The target was an adhesin from Neisseria, possibly a single domain of the full protein.

Target sequence: MMKKFLYMFLLFIPLSAYSGTYRVNKTGLLLQTKHLKNGNIQFDIYNSRNSGKNSLVQGVAKLKSGDLEINTDEETGLGYDVDEYIHDKNQCFISIRLDVEKGKKGSLKTSCPKQNELRHLNLPILKIK

Starting design, an 80-residue minibinder: LAPRERVTVTVNGETYEVDIVDLDDPDDPRYRATFRNLTNPGAPPLNGVDFQVSFIRPGDTPEDVGRKALQMVLKRLARQ

Backbone model:
Amino acid sequence: MMKKFLYMFLLFIPLSAYSGTYRVNKTGLLLQTKHLKNGNIQFDIYNSRNSGKNSLVQGVAKLKSGDLEINTDEETGLGYDVDEYIHDKNQCFISIRLDVEKGKKGSLKTSCPKQNELRHLNLPILKIK
Amino acid sequence: LAPRERVTVTVNGETYEVDIVDLDDPDDPRYRATFRNLTNPGAPPLNGVDFQVSFIRPGDTPEDVGRKALQMVLKRLARQ
Repeated sequence: MMKKFLYMFLLFIPLSAYSGTYRVNKTGLLLQTKHLKNGNIQFDIYNSRNSGKNSLVQGVAKLKSGDLEINTDEETGLGYDVDEYIHDKNQCFISIRLDVEKGKKGSLKTSCPKQNELRHLNLPILKIK
Repeated sequence: LAPRERVTVTVNGETYEVDIVDLDDPDDPRYRATFRNLTNPGAPPLNGVDFQVSFIRPGDTPEDVGRKALQMVLKRLARQ
């Protein structure tokens, strides 16, 4: 009884720590992320009214290696260390910067002329779930 | 902050030369700091760091900016 119950609990824990849903500040957009084993992220940017069925862009963003990046927290004015993930495909440039310590905040930069809502963004993001 | 600054800062008993350069990108205004360890020139090189103009607070000197940037890089290194 106890041994089987323990195994069932352990099986349900591992993967949720590597995903996130972020609100893009001052927009109706959401950003969904999932960390991949190779260190990159899978992402989906969509309008919150039409979640799941109306992705504006989805794909893989590659972890940028080399020099570091520091974002500034809008509320405190303090710098925070980020990892930067780049997706540059089909004339759509996307940079996702995620806080390395807790993953609760970051920023989204886009230049995607074929997507009106993503044409030119550079905005903070905040994790909601 | 001027387009190019070079300062000297000391952190944890080691003195660094810090070069701070405007990346000159009007769509994403940022600076890049790079570091050279003057106390231990043979030490492994530190990665540079890019930061937004908003990282610079009112009243910061170029030395203050260089020190803050260096401290962030050293903090990342200490975690790994």

The site centered on the target's strand from L68 to T72, where hydrophobic L68 and I70 lay among acidic D67, E69, D81, D83 and E101. Target residues R97, K109 and H120 formed a more basic patch. The binder paired its fourth strand with that target strand and brought its helix and loops alongside. All structures and binding outcomes here were predicted by computation, and none was measured. Each round made several swaps in the working design, the best one found up to that point.

## Round 1: D28L, F55Q, R76E, R79K

In the binder's loops, D28 formed salt bridges with target R97 and K109, and F55 rested against target I70 and G79. On its helix, R76 bridged to target D81 and D83, and R79 to target E101. The four swaps were predicted to be very harmful. The model could not place the variant reliably, so its contacts were unknown. A glutamate facing two aspartates was a plausible liability, though any of the swaps could have contributed.

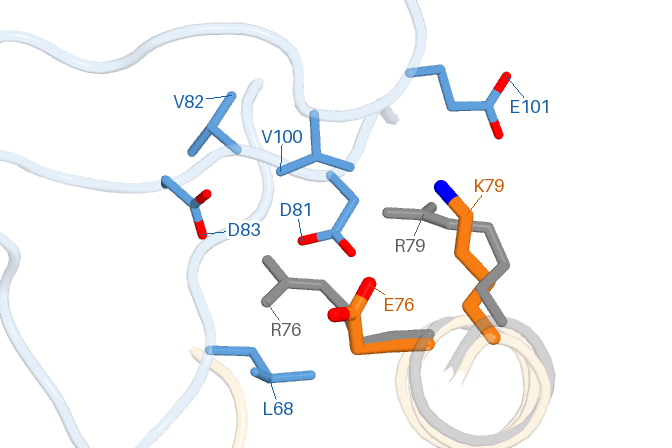
R76E and R79K overlaid on the working design's pose near target D81, D83 and E101, with old side chains gray, new ones orange and target residues blue. These views use one predicted model apiece and draw its polar contacts as dashes; the text goes by what most predictions agree on, which may be fewer bonds.

## Round 2: K75I, R79Q

Isoleucine and glutamine replaced two helix residues that both formed salt bridges with target E101. Predicted affinity was far lower, and no dependable binding mode emerged. Neutralizing both positions probably left that glutamate without a charged partner.

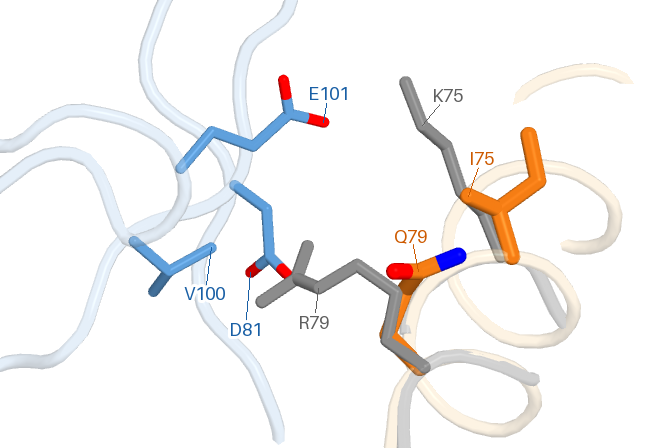
K75I and R79Q superimposed on the earlier pose, beside target D81, V100 and E101.

## Round 3: R32E, Q52Y

On the binder's third strand, R32 paired with target D67. On the fourth, Q52 touched target N71 and hydrogen-bonded to the backbone of target T72. By the model, the variant was much less likely to bind, and its position was uncertain. The charge reversal may have turned attraction into repulsion, while tyrosine may have fitted poorly where a flexible amide had been.

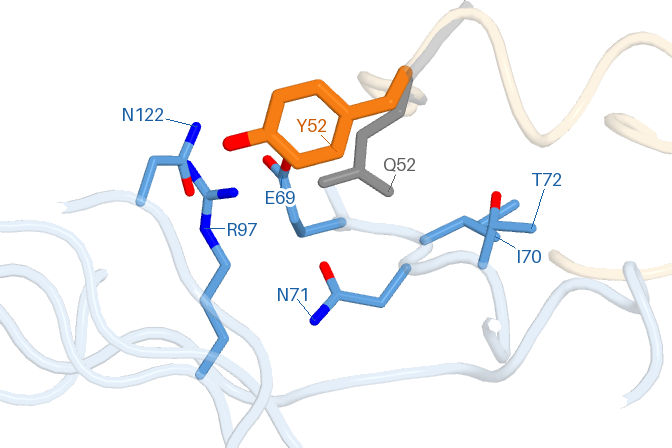
Q52Y overlaid on the earlier pose, near target I70, N71 and T72.

## Round 4: R30Y, V49M, D50K, R76N

Binder R30 formed a salt bridge with target E69, V49 nestled against target L68 and I70, and D50 paired with their backbone while lying near target D67 and E69. Binder R76 held target D81 and D83. These swaps were predicted to destabilize the complex severely. With no trustworthy arrangement to inspect, the loss of two arginines facing acids was only a likely explanation.

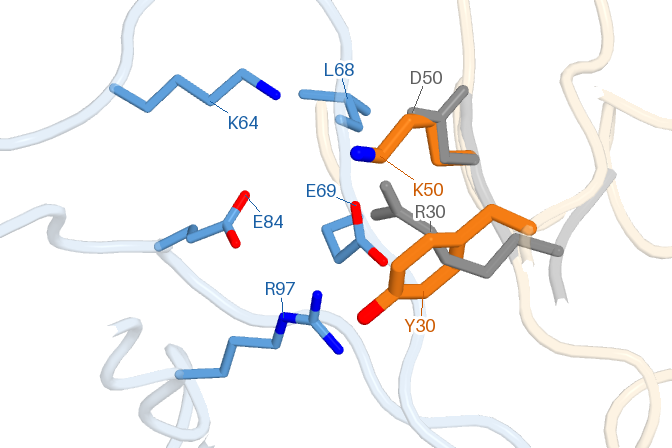
D50K and R30Y placed on the earlier pose, with target K64, E69 and R97.

## Round 5: D28W, F55L

Tryptophan replaced the loop aspartate that paired with target R97 and K109, and leucine replaced the ring lying against target I70 and G79. Predicted affinity dropped steeply, leaving the new contacts unresolved. Tryptophan offered the basic patch bulk without charge, and leucine may have covered less of the target than the flat ring had.

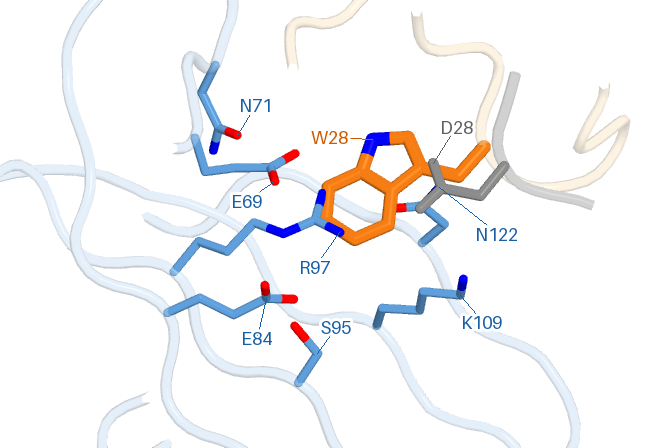
D28W superimposed on the earlier pose, near target R97, K109 and N122.

## Round 6: F51Y, R76K

Binder F51, on the fourth strand, only grazed target I70. Binder R76 leaned on target L68, bridged to D81 and D83, and hydrogen-bonded to the backbone of V82. The pair of swaps was predicted to be harmful.

Y51 made fuller contact with target I70. K76 still reached target L68 and D81 but lost D83 and V82, and binder S54 lost its hydrogen bond to target T72. Arginine's broad guanidinium group can engage several acceptors at once, so keeping the charge alone may have been insufficient, although the tyrosine could also have been responsible.

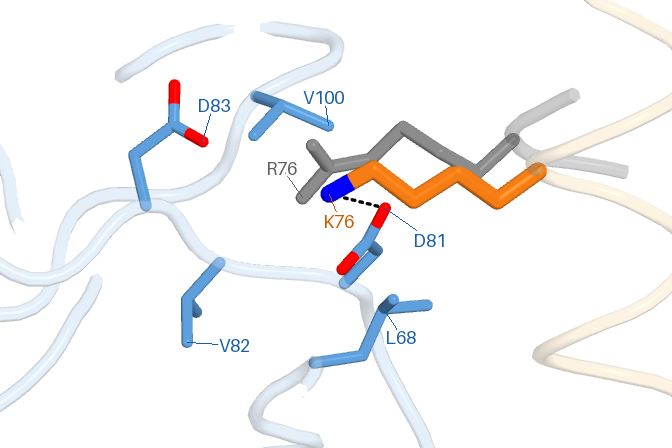
R76K among target L68, D81, V82 and D83.

## Round 7: R30Q, D50I, F55Y, K75V

Binder R30 and K75 formed salt bridges with target E69 and E101, respectively. D50 paired with the target strand, and F55 covered target I70 and G79. The model judged this variant far less likely to bind and settled on no clear placement. Removing two positive charges from a face that met an acidic surface may have been costly.

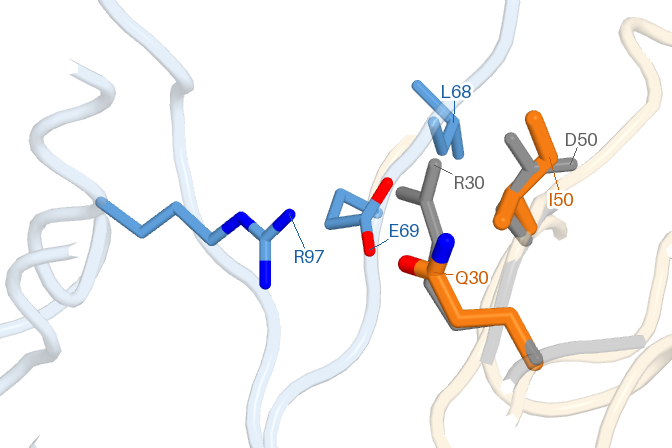
D50I and R30Q overlaid on the earlier pose, beside target L68, E69 and R97.

## Round 8: D27Y, R30V, Q52Y, S54H

Binder D27 touched target H120, while R30, Q52 and S54 made polar contacts along the target strand at E69 and T72. A large loss of stability was predicted for the complex, whose geometry was left in doubt. Three new rings may have crowded the interface, and valine could not have replaced the arginine's salt bridge.

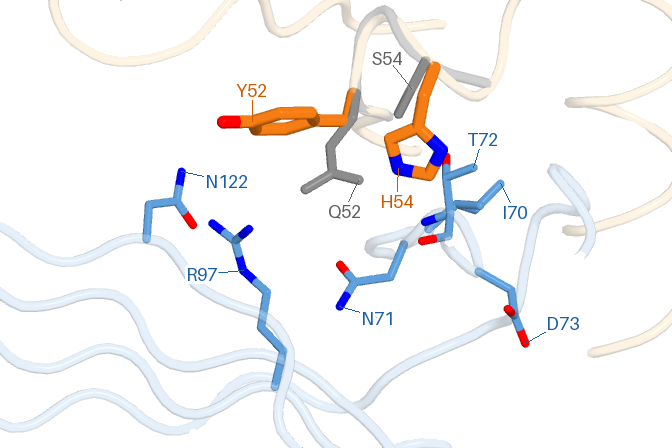
Q52Y and S54H placed on the earlier pose, near target N71, T72 and D73.

## Round 9: F55E, R57H, K75M, R79K

In the binder's loop, F55 lay against target I70 and G79, and R57 brushed target G77. On its helix, K75 and R79 shared target E101. Predicted affinity was much lower, with no reliable contacts to examine. Putting a carboxylate against a nonpolar patch was one probable cost, and removing the charge at binder position 75 was another.

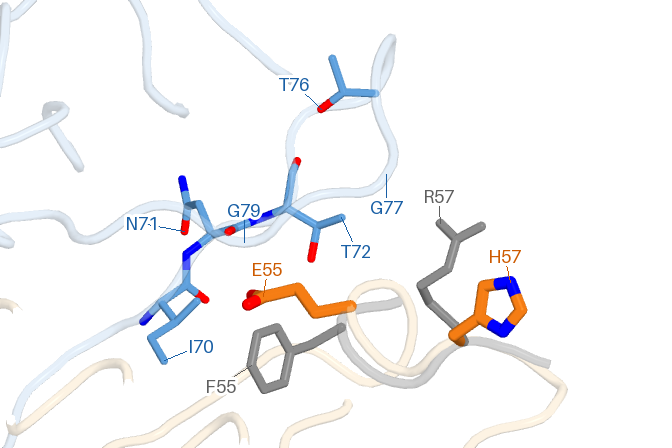
F55E and R57H superimposed on the earlier pose, with target I70, G77 and G79.

## Round 10: K75R, R79L

Of the binder's two partners for target E101, one became arginine and the other leucine. The combination was predicted to be strongly harmful, and the model found no convincing complex. As in round 2, R79 had been removed, which suggested that it mattered, but neither round separated it from a change at position 75.

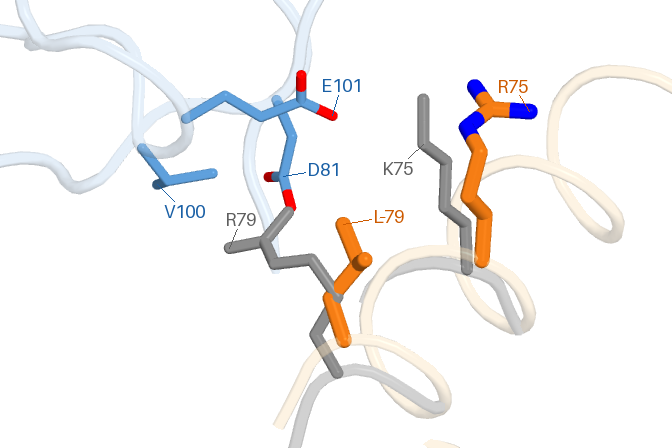
K75R and R79L overlaid on the earlier pose, near target D81, V100 and E101.

## Round 11: R32Y, D50N

Binder R32 formed a salt bridge with target D67. Binder D50 made backbone hydrogen bonds with target L68 and I70, which held its carboxylate close to target D67 and E69. Together the swaps were predicted to stabilize the complex greatly, and this variant replaced the starting sequence as the working design.

Y32 lay against target D67 and hydrogen-bonded to it. N50 kept the backbone pairing and now touched target E69, forming a hydrogen bond there too. Asparagine is about the size of aspartate but is neutral and can donate hydrogen bonds, so it probably relieved repulsion without disturbing the strand. The swaps were not tested separately, and lysine and isoleucine at position 50 had not rescued earlier combinations.

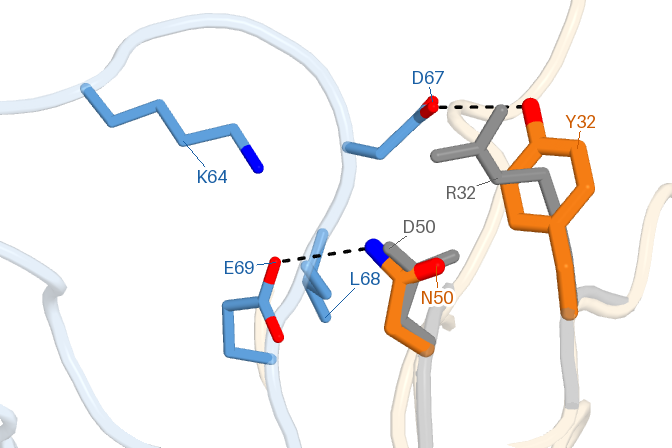
D50N and R32Y beside target D67, L68 and E69.

## Round 12: N50S, R76Q

Serine replaced the asparagine touching target E69, and glutamine replaced the arginine engaging target D81, V82 and D83. Predicted affinity was lower than for the working design.

S50 preserved the backbone pairing but no longer reached target E69, and Q76 retained only its contact with target L68. Binder K75 also lost its salt bridge, although R30 and Q52 gained hydrogen bonds to the target strand. Read alongside round 6, the result suggested that the two target aspartates were best served by arginine.

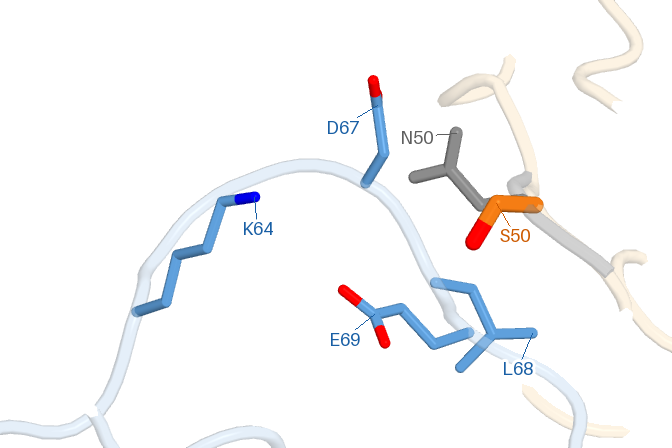
N50S near target K64, D67, L68 and E69.

## Round 13: D28Q, N50K, S54R, R79V

Binder D28 paired with target R97 and K109, N50 and S54 hydrogen-bonded to target E69 and T72, respectively, and R79 now bridged to target D81 and E101. Binding became far less likely, by the model, and no firm orientation emerged. Salt bridges were presumably lost in two regions, and long side chains may have fitted poorly at positions 50 and 54.

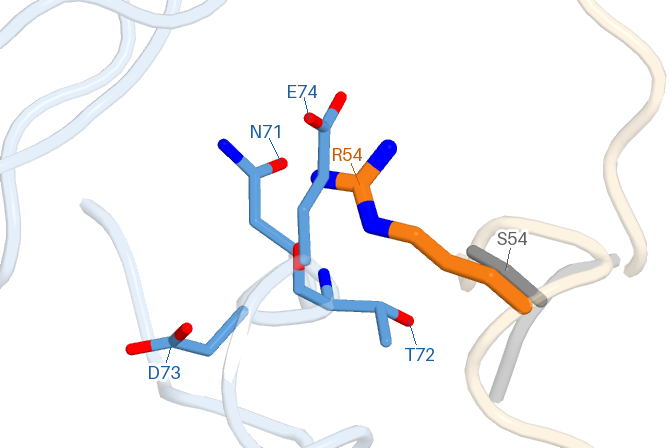
S54R placed on the earlier pose, beside target T72, D73 and E74.

## Round 14: F51Y, M72H

Binder F51 made only glancing contact with target I70, while M72 reached from the helix to target I70, Y80 and D81. These swaps were predicted to be highly destabilizing, and the new contacts could not be assigned. Because F51Y had still allowed a defined complex in round 6, suspicion fell mainly on the exchange of flexible, nonpolar methionine for a polar ring.

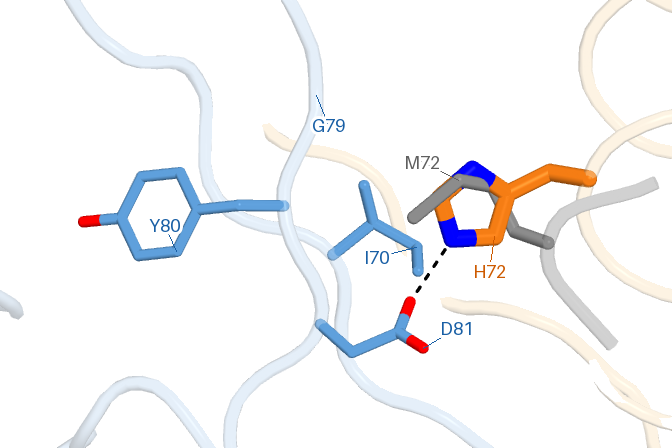
M72H with target I70, G79, Y80 and D81.

## Round 15: D28T, Y32D, N47D, V49I

Binder D28 engaged the target's basic patch, Y32 bonded to target D67, N47 to the backbone of target G66, and V49 sat against target L68 and I70. Predicted affinity fell sharply, with no credible placement of the binder. Two new carboxylates near target D67 probably brought repulsion, as the glutamate may have done in round 3.

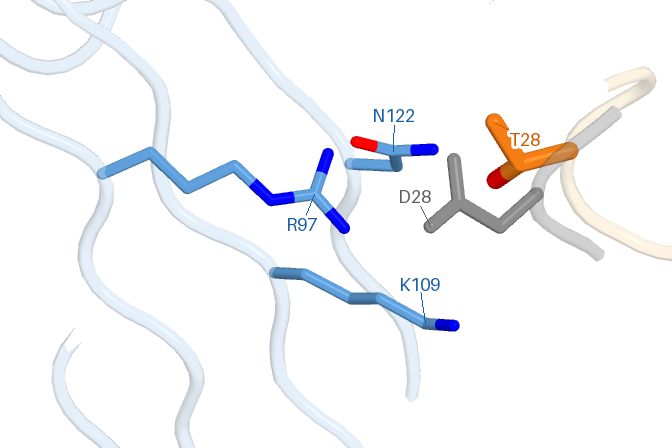
D28T overlaid on the earlier pose, near target R97, K109 and N122.

## Round 16: E14D, T15E, N47P, R57T

E14 and T15, on the binder's second strand, had no lasting contact with the target. In its loops, N47 hydrogen-bonded to the backbone of target G66, and R57 skimmed target G77. The set was predicted to be helpful, and all four swaps entered the working design.

P47 rested on target L68, whereas D14, E15 and T57 made no consistent contact. Binder R30 traded its salt bridge with target E69 for hydrogen bonds to N71 and the I70 backbone, plus contact with R97. Binder N50 lost its hydrogen bond to target E69, and M72 its contact with target D81. Proline may have stiffened the loop while adding nonpolar contact, but these mixed changes did not establish the cause.

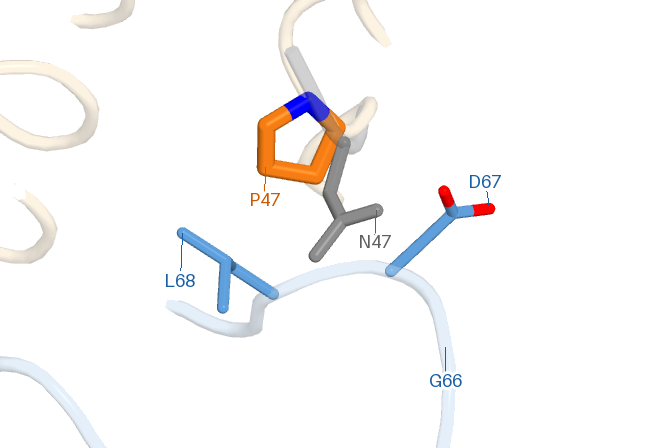
N47P beside target G66, D67 and L68.

## Round 17: P47Y, V49W, F51I, V73I

Binder P47 and V73 touched target L68, V49 spanned target L68 to I70, and F51 now rested on target I70. Reshaping this cluster was predicted to be very harmful, and the model gave no secure fit. The new residues were still largely hydrophobic, so shape was the likelier problem, particularly the bulk of tryptophan in place of valine.

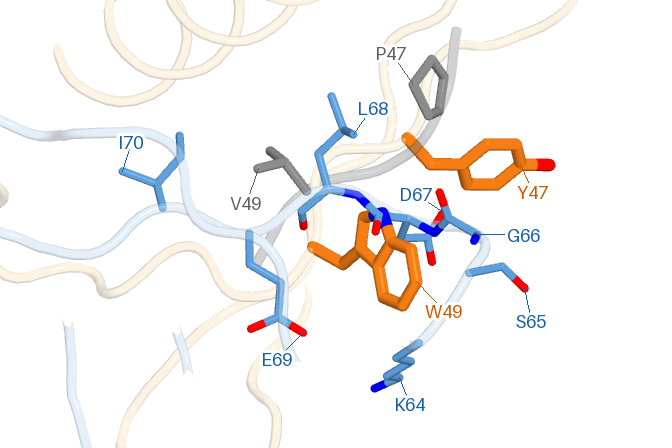
V49W and P47Y superimposed on the earlier pose, near target G66, L68 and I70.

## The resulting design

The best design came from round 16 and carried E14D, T15E, R32Y, N47P, D50N and R57T. Its predicted affinity was far higher than that of the start, and its interface was modelled with confidence.

Final sequence: LAPRERVTVTVNGDEYEVDIVDLDDPDDPRYYATFRNLTNPGAPPLPGVNFQVSFITPGDTPEDVGRKALQMVLKRLARQ

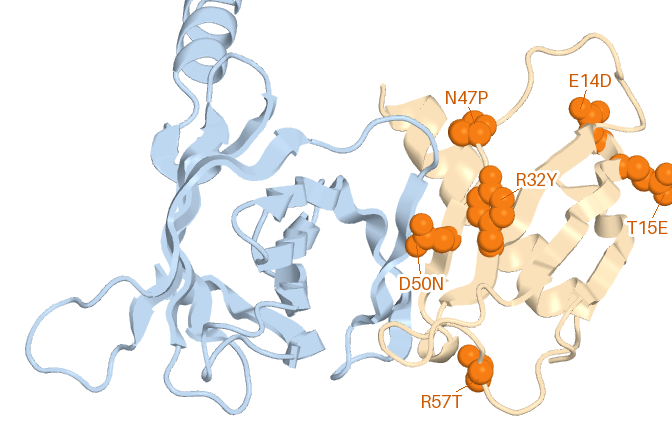
The whole final complex, with the target pale blue, the binder pale orange and side chains that differ from the start shown as orange spheres.

The predictions favored a binder whose backbone at G48, N50 and Q52 paired with target L68 and I70. Nonpolar side chains covered those same target residues: compact P47, V49 and V73, aromatic F51 and F55, and flexible M72. Opposite target D67 and E69, the preferred combination was neutral and polar, with tyrosine at binder position 32 and asparagine at 50. Binder R30, Q52 and S54 added hydrogen bonds along the target strand.

Charge was favored where it met its opposite, with binder D25 and D28 at the target's basic patch and R76 beside target D81 and D83. Binder K75 and R79 were absent from the final contacts, yet every variant that altered either had much lower predicted affinity. Since swaps always came in groups, these preferences remained inferences. On that evidence, the predictions argued against acids at binder positions 32, 50 and 76, the loss of D28 or R76, polar replacements for F55 or M72, and extra bulk at V49.